Designing a minibinder against a HotDog-fold dehydratase

The binder covers a surface of strands, a short stretch of helix and neighbouring loops on its target, the HotDog domain of a predicted 3-hydroxyacyl-ACP dehydratase from Bacteroidota. It is 75 residues long and meets this surface mostly with its own strands. All structures and binding outcomes here are computer predictions, not measurements.

Target sequence: MLATKSTITQYIPQREPIVMIHNLVEVSDEHAVTQLAIEPENVFVSEGYFAEPGLVENIAQTAAVHVGYQCKQKNIPVPIGYIAAVRDLKINILPKENSTITTSIRIVNQVLELTIAQGKVEQDGQVLCSCEMRIFAKIQVP

Starting binder, the first lead: QREYDFDARPFFENAVFITLGGRIYFVSMVVDEEDLEEALEALEELAEESGADSRVVKSRNSDGTYRIVFYFRPR

Folding the sequences together gives this model.
Amino acid sequence: MLATKSTITQYIPQREPIVMIHNLVEVSDEHAVTQLAIEPENVFVSEGYFAEPGLVENIAQTAAVHVGYQCKQKNIPVPIGYIAAVRDLKINILPKENSTITTSIRIVNQVLELTIAQGKVEQDGQVLCSCEMRIFAKIQVP
Amino acid sequence: QREYDFDARPFFENAVFITLGGRIYFVSMVVDEEDLEEALEALEELAEESGADSRVVKSRNSDGTYRIVFYFRPR
Repeated sequence: MLATKSTITQYIPQREPIVMIHNLVEVSDEHAVTQLAIEPENVFVSEGYFAEPGLVENIAQTAAVHVGYQCKQKNIPVPIGYIAAVRDLKINILPKENSTITTSIRIVNQVLELTIAQGKVEQDGQVLCSCEMRIFAKIQVP
Repeated sequence: QREYDFDARPFFENAVFITLGGRIYFVSMVVDEEDLEEALEALEELAEESGADSRVVKSRNSDGTYRIVFYFRPR
């Protein structure tokens, strides 16, 4: 693991209770993979299920950690970012509490401070959620 | 089904509005500490206008700004 629950916040600006990624499994120039163990006390768990805003935030933080990990490798401050747009959002099923989801993003394009990524959330060989996400991040030059 | 107009509020300039079924379903934004109270008040007004159950979640980012997620709970 490139990062775990105890170290993930070194690579993203988000803090509890809105930390929606635990493990950083892999990172490349155009790709990142994370895992989240969905705990019953997670703020987006409702009636035993991880809700839609949790899935969107999980994808966004996977994109954030991709940027943050690369910034950390270059000794550049981890940037603050936000979701600029979500397109083609498809949610097939909400994952249950006490289960683990795996999320991947692929960088489609990057123009100035805007990143366009294709994200998907998977569990047990099934795609639970997918979207195209546009993320704005102010990367500070050293 | 109804869309809400956020574009006249400065702190919503950096907000994203996520839609499901063609309507605004939830909002994600980052605000400076000095704007936090006003942002929360604006979201409370949005919740009251909608008449639907809603939830707000916030946390302080590493640089002292605040991330706010607001969403309407499904019925």

1. Q: Binder Arg67, on strand 5, lies against target Gln14 and Ile18, forms a salt bridge with Glu57 and hydrogen-bonds to the Gly81 backbone. Does R67Q reduce the binder's hold? A: No, the predicted hold becomes firmer, and this design becomes the current lead. Gln67 keeps target Ile18 and hydrogen-bonds to Glu57, while binder Ser59 gains a bond to the target's Glu16 backbone. A shorter, neutral side chain may fit this partly hydrophobic spot more easily.

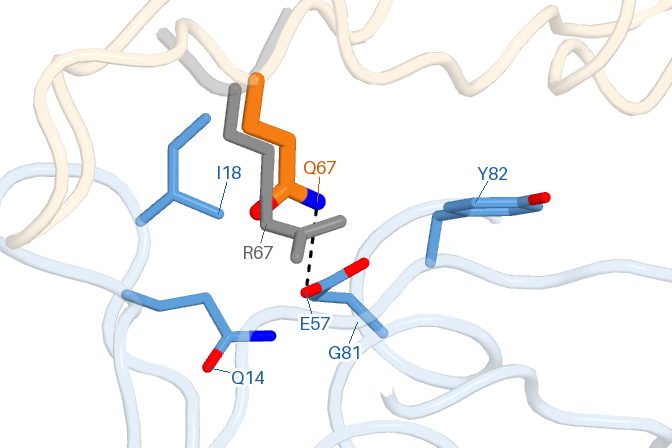
R67Q, with the old side chain in gray, the new one in orange and target Gln14, Ile18, Glu57, Gly81 and Tyr82 in blue. The close-ups each come from a single predicted structure, whose polar contacts are dashed; the discussion ignores those that don't recur across predictions.

2. Q: Binder Val57, on strand 4, nestles among target Ile18, Val43 and Phe44, while binder loop residue Ser62 shares a backbone hydrogen bond with target Pro13. Is binding enhanced by V57A with S62D? A: No, predicted binding is greatly diminished. Ala57 no longer reaches target Phe44, and Asp62 trades Pro13 for a salt bridge with target Arg15. Either loss could be responsible, and new contacts elsewhere do not compensate.

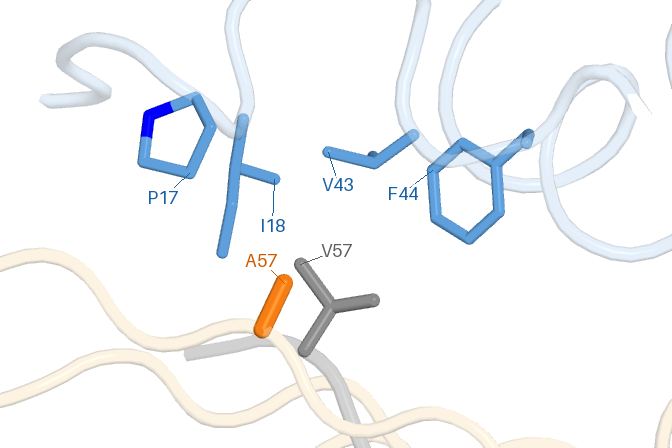
V57A beside target Pro17, Ile18, Val43 and Phe44.

3. Q: Binder Val16, on strand 2, rests on target Ile83. Does V16S leave binding better or worse than in the current lead? A: Worse, by prediction. Ser16 still touches Ile83 and adds a hydrogen bond to its backbone, but binder Val30 loses target Tyr82. A nonpolar side chain seems worth more here than the extra bond.

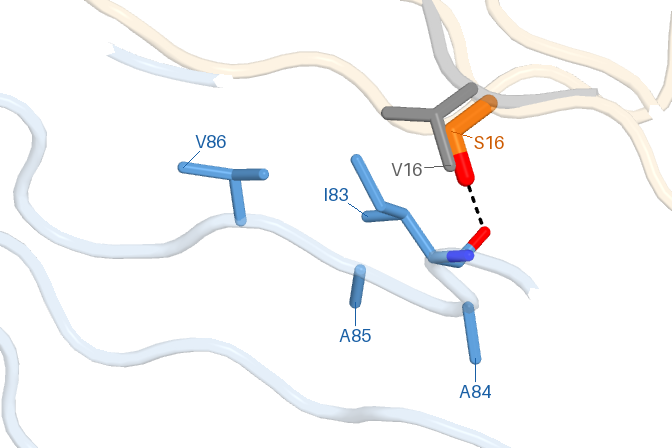
V16S beside target Ile83, Ala84, Ala85 and Val86.

4. Q: Binder Phe26, on strand 3, sits against target Pro53 and Val56, and binder Lys58, on strand 4, grazes target Pro17 and Ile18. Can you tell me whether F26Y with K58R improves or worsens binding? A: The pair worsens modelled binding. Tyr26 keeps both contacts and adds a hydrogen bond to target Glu57, while Arg58 stays peripheral. Burying a hydroxyl may cost more than that bond returns, though neither replacement is tested alone.

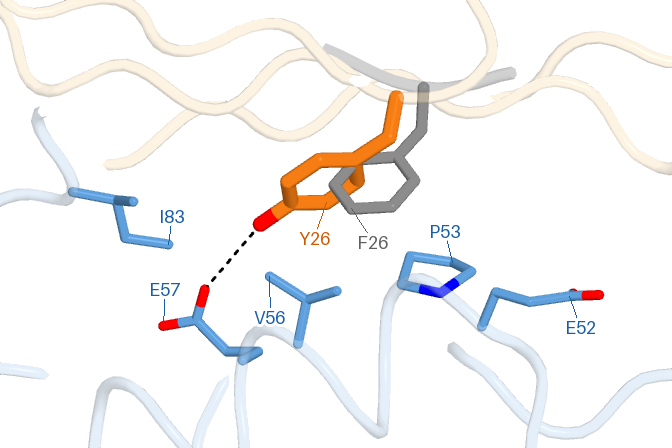
F26Y among target Glu52, Pro53, Val56, Glu57 and Ile83.

5. Q: Binder Asn14, in a loop, touches target Tyr82, and binder Asn61, on strand 4, touches target Pro13. Do N14V and N61L reduce the hold? A: Yes, the computed hold is reduced. Val14 only brushes Tyr82, Leu61 moves to target Gln14 and Ile80, and binder Ile18 loses target Val86. Looser packing along the target's strand may outweigh what the leucine gains.

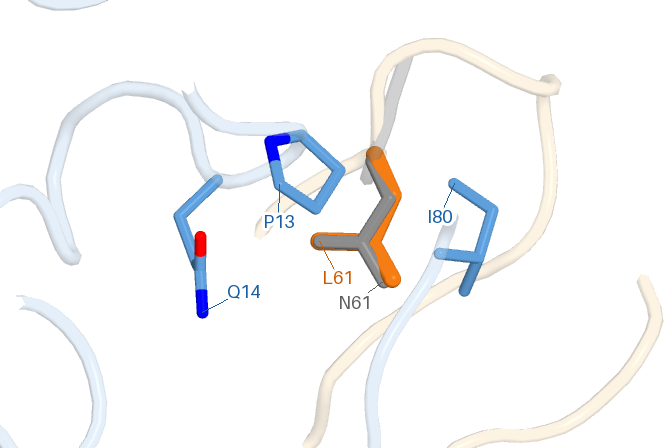
N61L near target Pro13, Gln14 and Ile80.

6. Q: On binder strand 4, Arg55 lightly contacts target Val43 and Val45, as Lys58 does target Pro17 and Ile18. Is binding enhanced by R55E with K58R? A: No, it is predicted to be diminished. Glu55 has no lasting contact with the target, and Arg58 remains marginal. The charge reversal is a plausible cause, but K58R appears in both this design and design 4 and could share the blame.

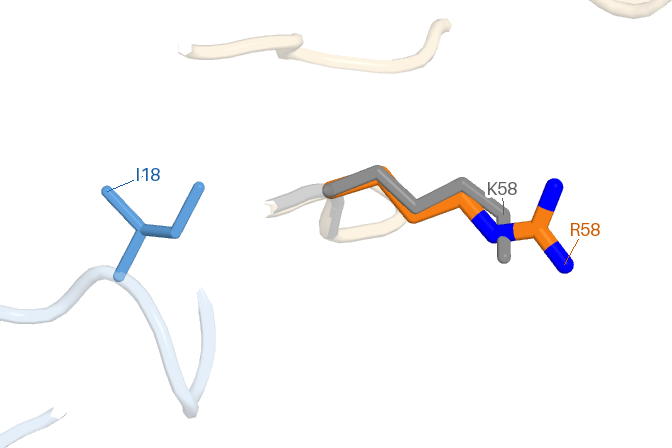
K58R near target Ile18.

7. Q: Binder Ser59, on strand 4, touches target Ile18 and hydrogen-bonds to the Arg15 and Glu16 backbone. Binder Tyr71, on strand 5, lies against target Phe44 and Pro53. Do S59A and Y71E leave binding better or worse? A: Better, as modelled, and both join the current lead. Ala59 keeps only target Ile18, Glu71 keeps only Pro53, and binder Phe26 gains target Glu52. With so much contact lost, the structure offers no clear explanation.

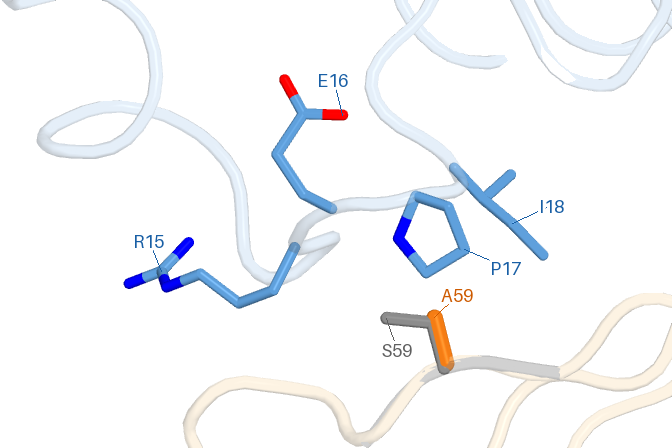
S59A beside target Arg15, Glu16, Pro17 and Ile18.

8. Q: Binder Phe26 now covers target Glu52, Pro53 and Val56, and binder Glu71 also meets Pro53. Does F26P with E71V improve or worsen binding? A: It worsens predicted binding greatly. The binder shifts on the target, Pro26 makes no stable contact, and Val71 meets target Phe44. Proline removes the aromatic ring and lacks the backbone NH used in strand pairing, making it the likelier cause, though its effect is not isolated.

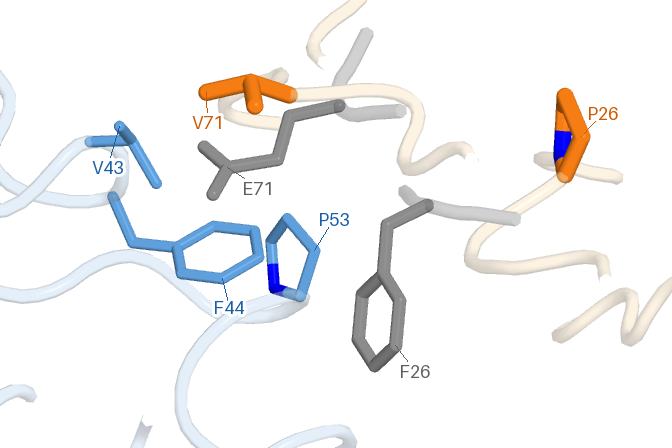
E71V and F26P, with the old binder laid onto the new pose, near target Val43, Phe44 and Pro53.

9. Q: Binder Ser62 pairs its backbone with target Pro13, and binder Gln67 touches target Ile18 and bonds to Glu57. May I ask whether S62K with Q67W reduces the hold? A: Yes, the expected hold is sharply reduced. The binder can no longer be placed reliably, so its new contacts are unknown. Tryptophan may be too bulky for this site, but the lysine could also contribute.

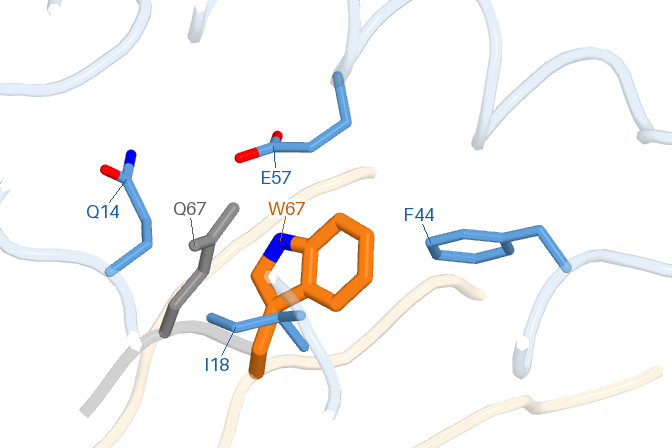
Q67W with target Gln14, Ile18, Phe44 and Glu57.

10. Q: Binder Phe26 rests on target Glu52, Pro53 and Val56, while binder Lys58 skims target Pro17 and Ile18. Is binding enhanced by F26Y with K58V? A: No, computed binding is diminished. Tyr26 keeps Pro53 and Val56 but loses Glu52, and Val58 stays at the fringe. Two setbacks with tyrosine suggest that this patch prefers phenylalanine, although both designs also replace Lys58.

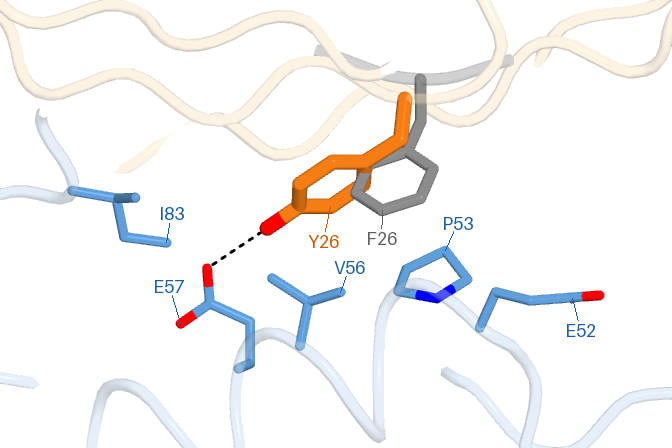
F26Y beside target Glu52, Pro53, Val56, Glu57 and Ile83.

11. Q: The binder's Ile18, on strand 2, leans on target Val86, and binder Ala59 meets the target's own Ile18. Do I18S and A59G leave binding better or worse? A: Far worse, by prediction. Ser18 falls out of contact, and Gly59 only grazes target Pro17 and Ile18. Both replacements remove nonpolar packing, and glycine may also loosen its strand, so either could drive the loss.

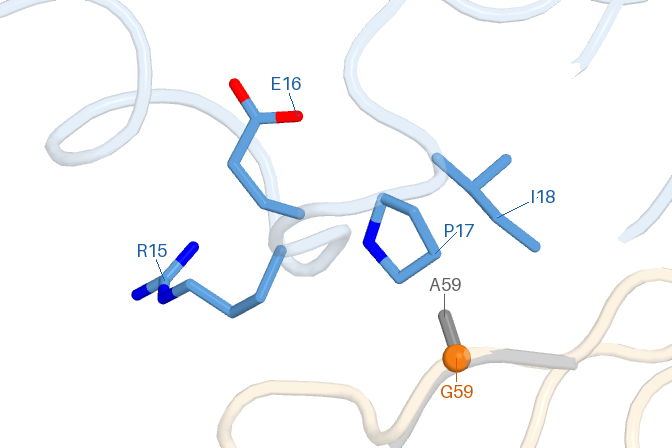
A59G beside target Arg15, Glu16, Pro17 and Ile18.

12. Q: Binder Glu3, on strand 1, and Gly21, in a loop, have no consistent contact with the target. Can you tell me whether E3L with G21R improves or worsens binding? A: The pair improves predicted binding, and both are carried forward. Leu3 lies against target Lys90, while Arg21 stays off the interface. Target Glu52 gains a salt bridge from binder Arg2, plus a hydrogen bond and packing from binder Tyr4. Closer engagement of strand 1 probably explains the gain, though neither replacement can be credited alone.

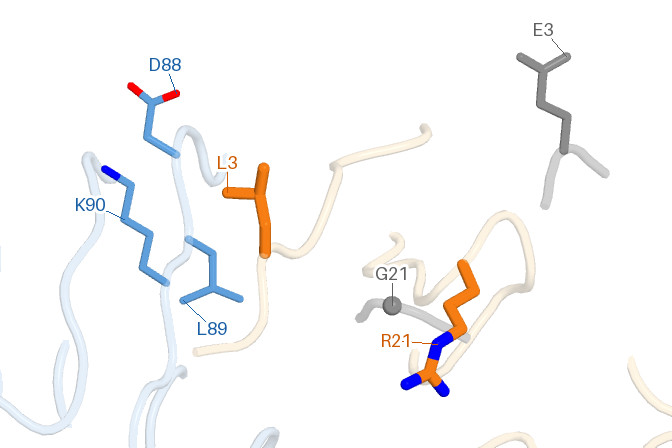
E3L and G21R, with the old binder laid onto the new pose, and target Asp88, Leu89 and Lys90.

13. Q: Binder Asn14 both touches target Tyr82 and hydrogen-bonds to it. Does N14D reduce the hold? A: No, the modelled hold is essentially unaffected, and the current lead keeps asparagine. Asp14 preserves both interactions, suggesting that shape and a hydrogen-bonding group matter more here than charge.

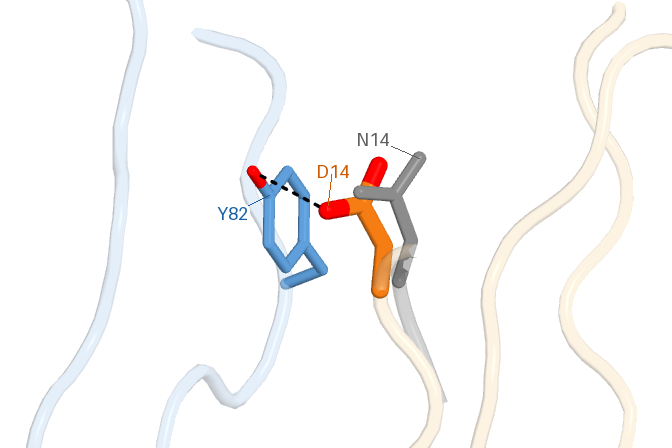
N14D beside target Tyr82.

14. Q: Binder Leu3 lies against target Lys90. Is binding enhanced by the L3V variant? A: No, predicted binding is essentially unaltered, so leucine stays. Val3 makes the same contact, and either aliphatic side chain seems sufficient beside the lysine's hydrocarbon stem.

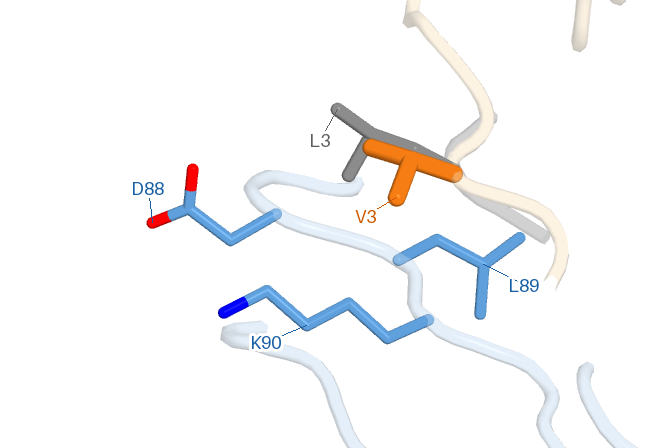
L3V near target Asp88, Leu89 and Lys90.

15. Q: Binder Tyr4, on strand 1, sits among target Glu52, Leu89 and Ile91, hydrogen-bonding to Glu52 and pairing its backbone with Leu89. Binder Ser28, on strand 3, brushes target Glu57 and Ile83. Do Y4L and S28Q leave binding better or worse? A: Worse, as computed. Leu4 loses its grip on the target, and binder Arg2 loses its salt bridge to Glu52, although Gln28 settles against Ile83. Losing the tyrosine's ring and hydroxyl probably outweighs that gain.

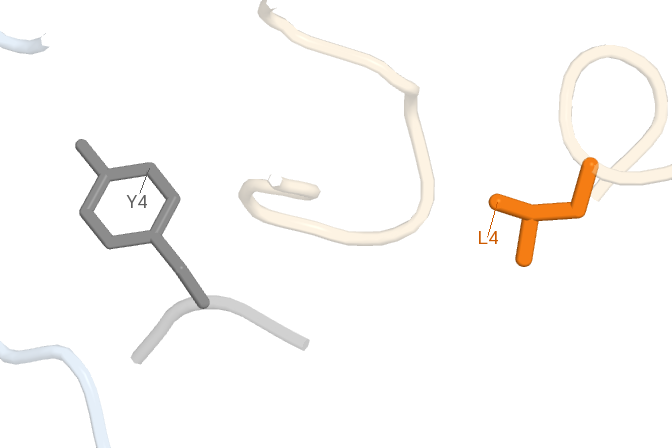
Y4L, with the old binder laid onto the new pose and no target residue close enough to draw.

16. Q: Binder Tyr25, on strand 3, touches target Glu52 and hydrogen-bonds to it. Does Y25I improve or worsen binding? A: It improves predicted binding and enters the current lead. Ile25 scarcely reaches Glu52, and binder Ile18 gains target Leu89, while binder Arg2 loses its salt bridge and binder Val16 loses target Ala84. The contacts alone do not explain the gain; isoleucine's preference for strands may help the sheet settle.

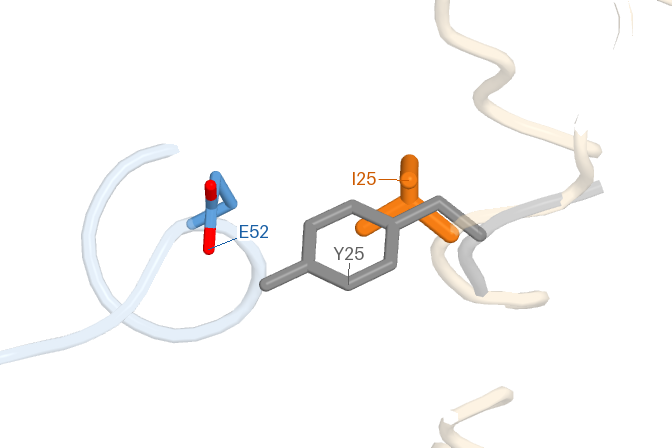
Y25I near target Glu52.

17. Q: Binder Asp5, on strand 1, makes no lasting contact with the target. Does D5E reduce the hold? A: No, the expected hold is about the same, and aspartate stays. Glu5 is likewise out of contact, so the same charge on a longer side chain probably changes little.

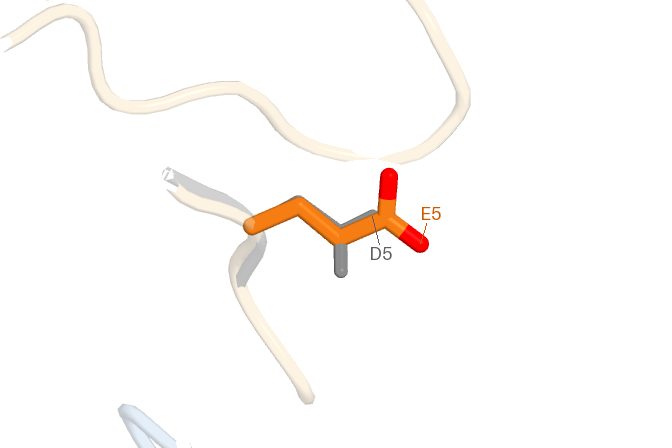
D5E, with no target residue close enough to draw.

The best overall is design 16, which carries E3L, G21R, Y25I, S59A, R67Q and Y71E. It is predicted to bind far better than the starting binder, with a confidently modelled interface.

Final sequence: QRLYDFDARPFFENAVFITLRGRIIFVSMVVDEEDLEEALEALEELAEESGADSRVVKARNSDGTYQIVFEFRPR

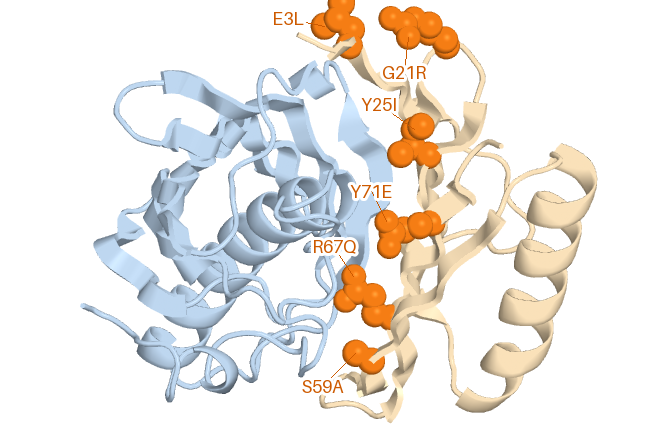
The final complex, with the target in pale blue, the binder in pale orange and side chains that differ from the start as orange spheres.

The predictions favor a largely nonpolar binder face. Phe26 covers the target helix at Pro53 and Val56, while binder Val16 and Ile18 meet target Ile83, Val86 and Leu89. Binder Val57, Ala59 and Val69 supply compact side chains for the patch formed by target Ile18, Val43 and Phe44.

Around this face, they favor a few well-placed hydrogen bonds. Binder Arg2 and Tyr4 pair their backbones with target Ile91 and Leu89, and the tyrosine also bonds to Glu52. Binder Ser62 pairs with target Pro13, and glutamine is preferred to arginine at binder position 67, beside target Glu57. Binder position 14 accepts asparagine or aspartate, position 3 accepts leucine or valine, and position 25 fares better with isoleucine than tyrosine.

The predictions argue against serine at binder position 16. Paired replacements, which are less conclusive, also warn against shrinking binder Ile18, Val57 or Ala59, placing proline or tyrosine at 26, tryptophan at 67 or glutamate at 55, and replacing Tyr4 or Ser62. An added hydrogen bond or salt bridge is no guarantee of better predicted binding, especially where nonpolar packing is lost.